A phenylalanine sits on a helix of this guanylate cyclase from Strongyloidea nematodes, its ring facing the minibinder that is the subject here.

Target sequence: MDHVFSTLEQYAANLEEEIEARTKELTEERKKSDILLYRMLPKKVAEKLKLGLSVEPESFDCVTLFFSDVVSFTALASRCTPMQVINILNDLYTLFDAIIYEHDVYKVETIGDGYLCASGVPVRNGNEHAKEVAEMSFELLRDIKEFRIPHLPNERVNIRVGLHTGFDLLC

Starting binder, 82 residues: RIRELRLSASRNGFSVTIVLDNDDDDDDDDELLRAVVDLFSAYASLFSALRRNDDDDDDDLRRVLRRAADDFDRLYRALRRA

That phenylalanine is the target's F138. The binder's first helix lies against it, its second strand pairs with the target strand from V161 to T165, and its second helix meets the target's N-terminal region. All structures and effects below come from a prediction model, not from measurement, and real binding may differ. Each mutant is made from, and compared with, the best design so far, called the template.

## Mutant 1: position 37

What does V37->F do in the binder's first helix?

Prediction: It is expected to enhance affinity. Valine rests against target A134, whereas phenylalanine, in a shifted pose, also reaches S137, F138, L141 and L163. The ring probably fills a largely hydrophobic hollow between the target's helix and strand. This mutant becomes the template.

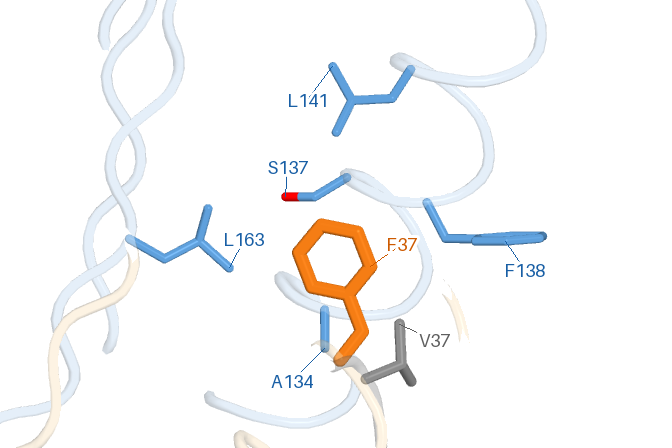
V37->F beside target A134, S137, F138, L141 and L163, with the old side chain gray, the new one orange and target residues blue. In every panel, a dashed line is a polar contact in that particular model; only those that persist from model to model count as bonds in the text.

## Mutant 2: positions 10, 15 and 47

What about S10->H and S15->Y in the strands, with F47->N in the first helix?

Prediction: Reduced affinity is expected, so the template stays. Binder position 10 remains peripheral, and Y15 keeps serine's hydrogen bond to target H164. However, N47 only grazes target F167, where F47 had packed, and binder N12 loses its backbone bond to F167. Those losses may contribute.

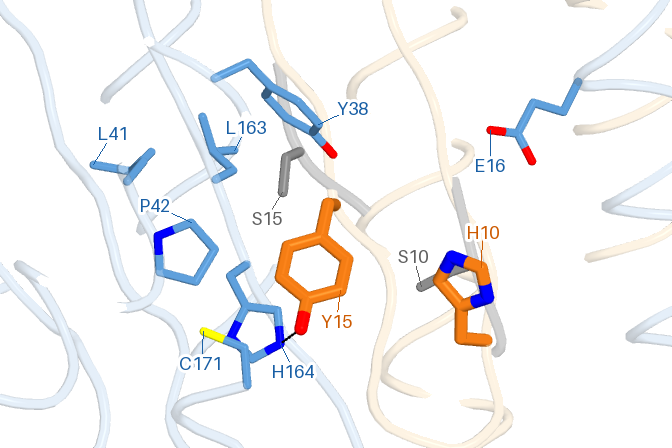
S15->Y and S10->H, with target residues including E16, L163 and H164.

## Mutant 3: position 11

Does R11->K matter in the loop between the binder's strands?

Prediction: Expected affinity hardly moves, and the change is dropped. Arginine forms a salt bridge with target E9, while lysine merely brushes F167. The bridge appears dispensable.

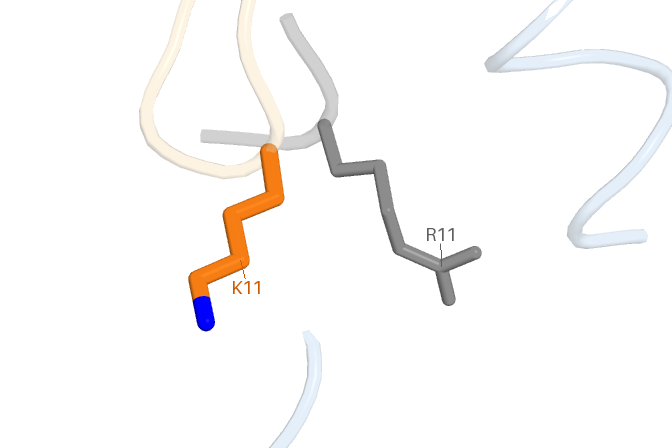
R11->K, with no target residue near enough to draw.

## Mutant 4: positions 29 and 50

How do D29->E and L50->N fare in the first helix?

Prediction: They are expected to leave affinity much the same. The pose shifts, the longer E29 makes a salt bridge with target K145, and position 50 trades target L8 for M1. Neither change is kept.

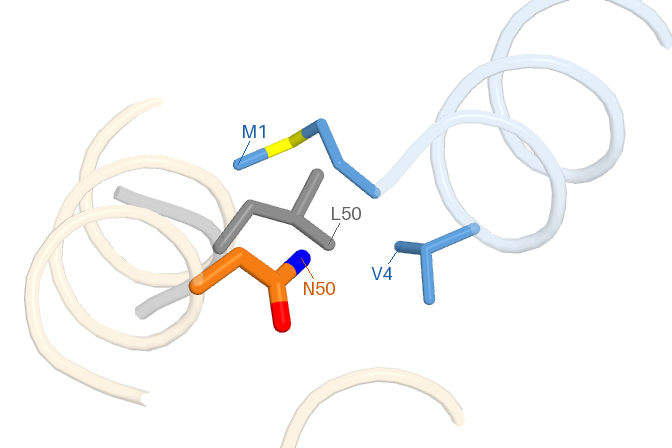
L50->N near target M1 and V4.

## Mutant 5: positions 14, 20 and 30

What follows from F14->M and L20->Y in the second strand, plus D30->E in the first helix?

Prediction: Together they are expected to enhance affinity. Y20 retains leucine's contact with target L141 and its backbone bond to I159, and extends to I144 and K145. M14 preserves the backbone bond to target T165. E30 stays against target F138 but loses the salt bridge to K145. Tyrosine's broader surface is a plausible contributor, though no change is isolated. All three enter the template.

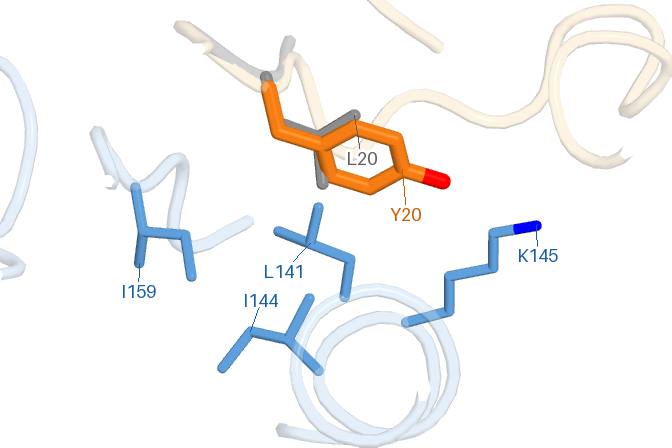
L20->Y among target L141, I144, K145 and I159.

## Mutant 6: positions 9 and 72

What if A9->Q in the first strand accompanies F72->L in the second helix?

Prediction: Little difference in affinity is expected, and the template stands. In a shifted pose, Q9 finds no lasting partner. L72 keeps target L15 but gives up the ring's contacts with L8, Y11 and A12, suggesting that this patch tolerates lighter packing.

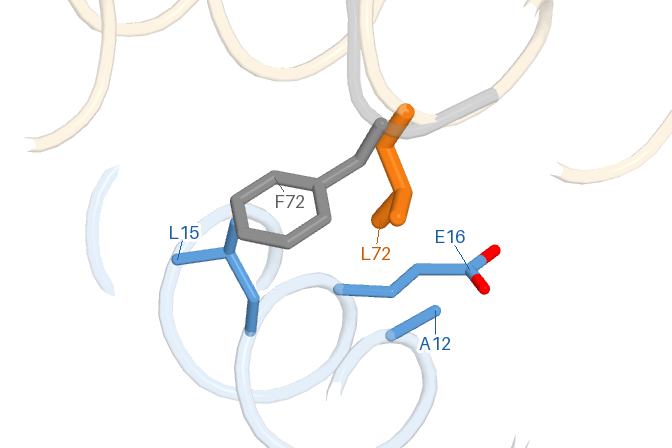
F72->L near target A12, L15 and E16.

## Mutant 7: positions 11 and 12

How does the binder's loop respond to R11->K with N12->Q?

Prediction: Affinity is expected to hold steady, and neither change is adopted. In this template R11 contacts target D2, F5 and E9, and lysine lets them go. Q12 keeps the bond to target F167, which uses the backbone and so needs no particular side-chain group.

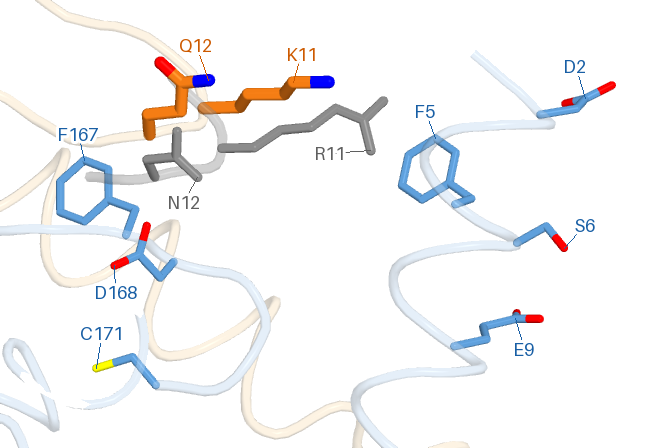
R11->K and N12->Q, with target residues including D2, F5, E9 and F167.

## Mutant 8: positions 11 and 22

And R11->K with N22->G, in the loop after the second strand?

Prediction: This pair is expected to be neutral for affinity and is set aside. K11 again sheds arginine's contacts. Glycine loses asparagine's hydrogen bond to target I144 and its packing against K145 and R156. As the pose shifts, the G22 backbone and binder D23 engage target R156, perhaps compensating.

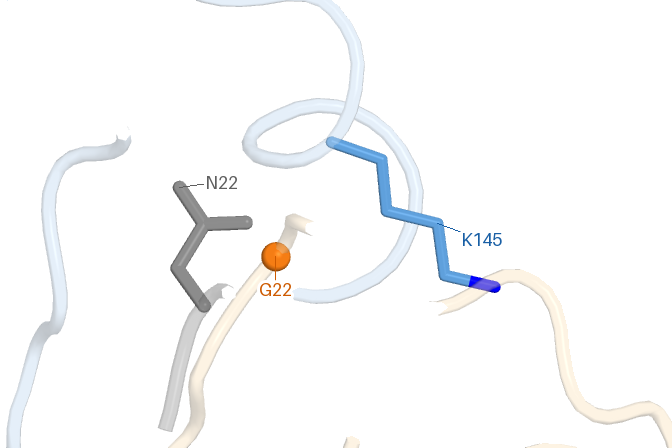
N22->G beside target K145.

## Mutant 9: positions 7, 37 and 80

What happens with L7->F in the first strand, F37->V in the first helix and R80->E in the second?

Prediction: The combination is expected to reduce affinity and is rejected. V37 touches target A134 and F138 but falls short of S137, L141 and L163. Position 7 moves from target I19 to L15, and position 80 loses a backbone bond to target R22. Given mutant 1, removing the ring at 37 is a likely cause.

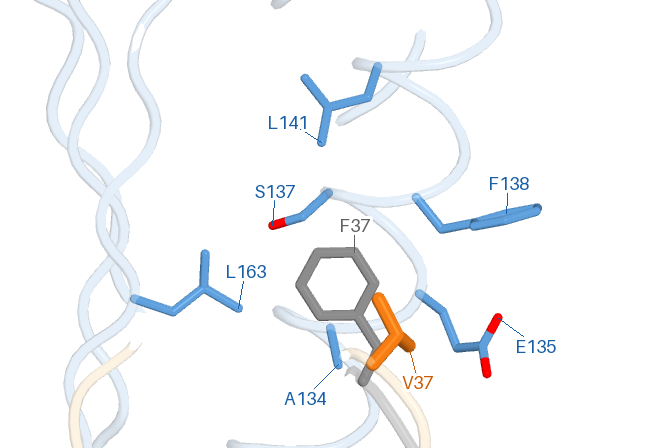
F37->V facing target A134, E135, S137, F138, L141 and L163.

## Mutant 10: position 48

Does an extra methyl group, from S48->T in the first helix, make a difference?

Prediction: No appreciable change in affinity is expected. Serine hydrogen-bonds to target N127, while threonine leans against it, so either contact seems acceptable. The template keeps serine.

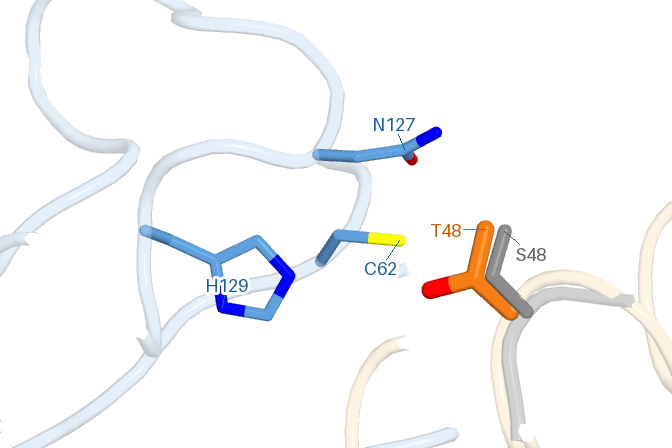
S48->T near target C62, N127 and H129.

## Mutant 11: positions 20, 37 and 50

What do Y20->L, F37->V and L50->A do together?

Prediction: Expected affinity falls, and the template stays. L20 keeps target L141 but loses I144, K145 and the backbone bond to I159. V37 again withdraws from the hollow, and A50 retains target F5 but not V4. Lost packing probably explains the result, although each change's share is unknown.

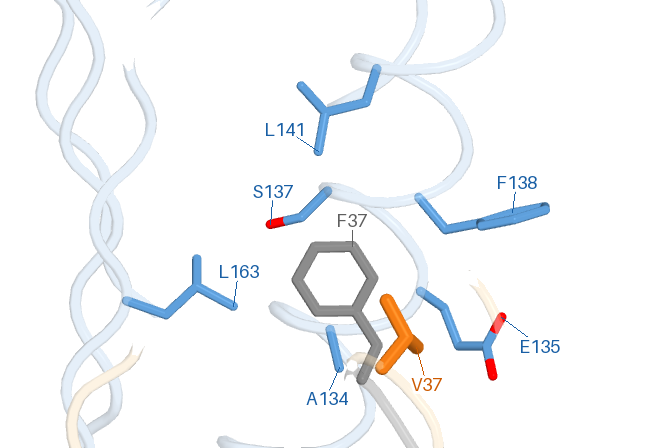
F37->V, with target residues including A134, F138, L141 and L163.

## Mutant 12: position 12

What does a negative charge, from N12->E, do in the binder's loop?

Prediction: Affinity is expected to stay level. Glutamate makes the same backbone bond to target F167 as asparagine, with no new salt bridge. The template is unchanged.

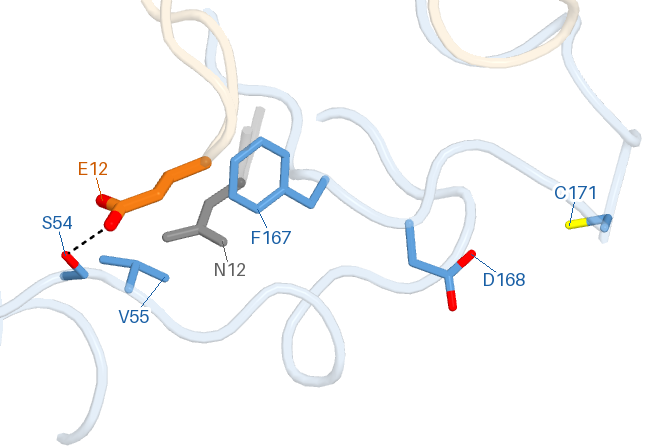
N12->E near target S54, V55, F167, D168 and C171.

## Mutant 13: positions 21 and 40

How about D21->E in the second strand with F40->M in the first helix?

Prediction: These changes are expected to reduce affinity and are discarded. E21 loses aspartate's hydrogen bond to target N158. M40 keeps target L163 and T165 and gains A134, but leaves T64, A130 and H164. The shorter acid, the flat ring or both may fit this surface better.

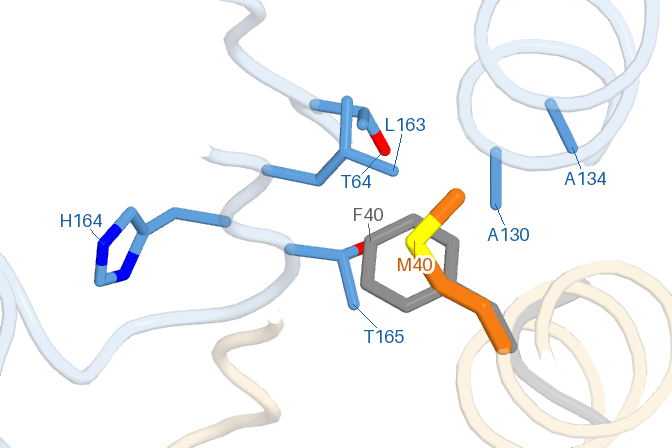
F40->M among target T64, A130, A134, L163, H164 and T165.

## Mutant 14: positions 12 and 34

What comes of N12->R in the loop and R34->I in the first helix?

Prediction: Lower affinity is expected, so neither is kept. R12 adds a salt bridge to target D168, and I34 touches target F138 as arginine did. These contacts do not explain the decline. Elsewhere, binder Y20 loses target I144 and binder F72 loses target A12, which might matter.

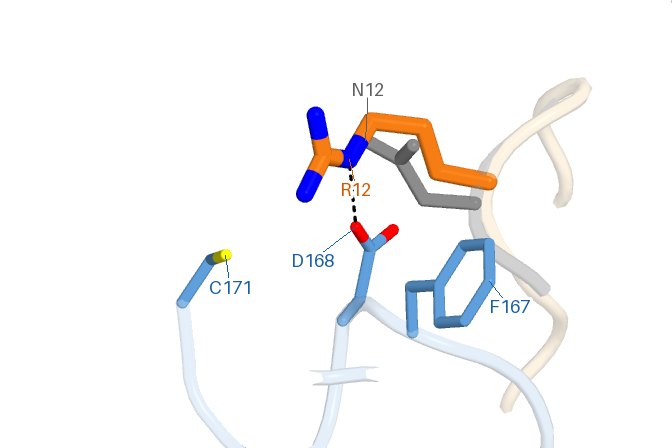
N12->R beside target F167, D168 and C171.

## Mutant 15: position 6

What does reversing a charge with R6->D do in the first strand?

Prediction: It is expected to have little effect on affinity, and arginine stays. R6 forms a salt bridge with target E20 and lies against Y38, whereas aspartate has no stable contact in the shifted pose. Those interactions appear to be optional.

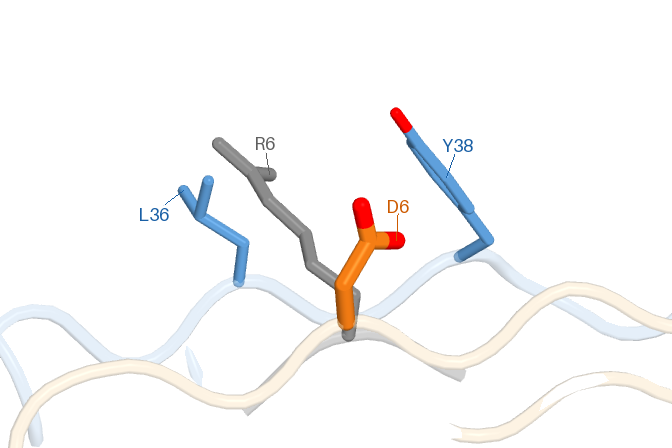
R6->D with target L36 and Y38.

## Mutant 16: positions 12 and 16

What if N12->E is paired with V16->L in the second strand?

Prediction: The pair is expected to enhance affinity greatly. L16 keeps the backbone bond to target L163, while E12 loses the one to F167. The pose shifts: binder E30 now meets target R142, binder A44 meets T165, and binder S48 hydrogen-bonds to H129.

N12->E alone is neutral on the same template, which points to leucine, by itself or together with E12. Its larger side chain may reseat the first helix, since its own target contacts do not explain the gain. Both changes join the template.

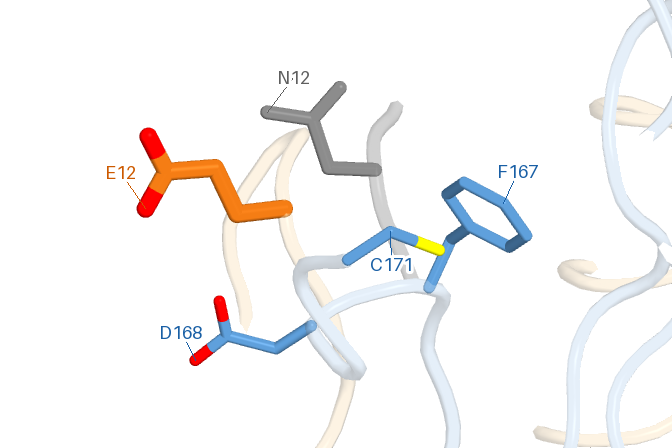
N12->E with target F167, D168 and C171.

## Mutant 17: positions 20, 30 and 52

How does Y20->F fare alongside E30->Q and R52->A in the first helix?

Prediction: A reduction in affinity is expected, and the template stands. F20 keeps target L141 and the backbone bond to I159, and adds I144 and K145, which tyrosine no longer packs against in this template. Q30 loosens glutamate's contact with target F138 and R142, and A52 loses only glancing contacts. Removing the acid near R142 may be costly, but it is not tested alone.

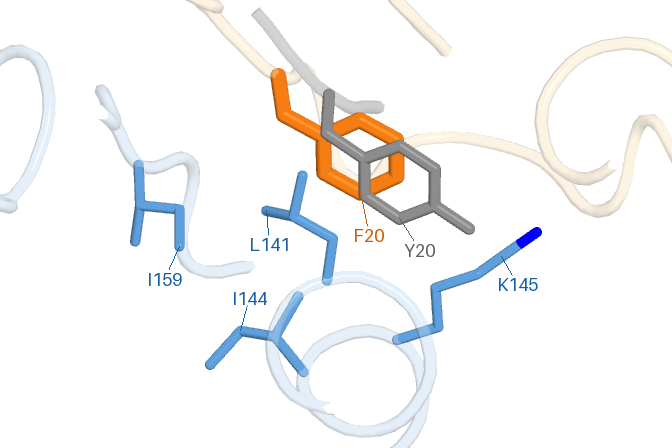
Y20->F among target L141, I144, K145 and I159.

## What this target wants

The best design is mutant 16, with predicted affinity far above the start. It carries N12->E, F14->M, V16->L, L20->Y, D30->E and V37->F.

Final binder: RIRELRLSASREGMSLTIVYDNDDDDDDDEELLRAVFDLFSAYASLFSALRRNDDDDDDDLRRVLRRAADDFDRLYRALRRA

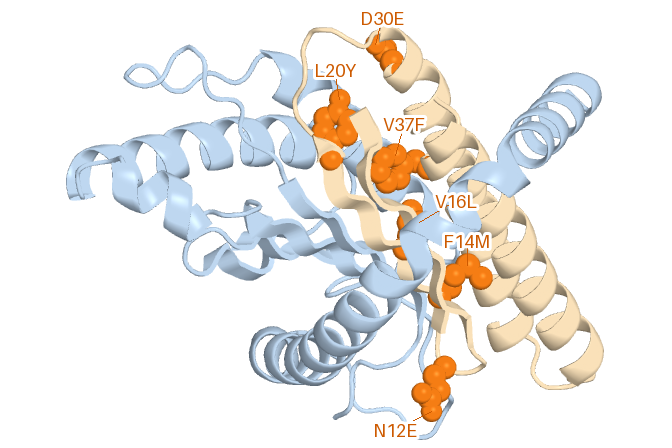
The final complex, with the target pale blue, the binder pale orange and side chains that differ from the start as orange spheres.

The predictions favor a paired strand beside a well-packed helix. Binder positions 14, 16, 18 and 20 make backbone hydrogen bonds to target T165, L163, V161 and I159. On the helix, the clearest preference is for phenylalanine over valine at 37, where the ring joins binder L33 against target F138 and L141. Leucine at 16 is strongly favored, at least alongside E12.

Support is less direct, because changes come in groups, for tyrosine at 20 against target L141, aspartate at 21, an acid at 30 near target R142, and an aromatic ring at 40 over target L163. Salt bridges from binder positions 6, 11 and 29 seem to matter little. The predictions favor avoiding a small side chain at 37 and, more tentatively, avoiding loss of the rings at 20, 40 and 47 or the charge at 30.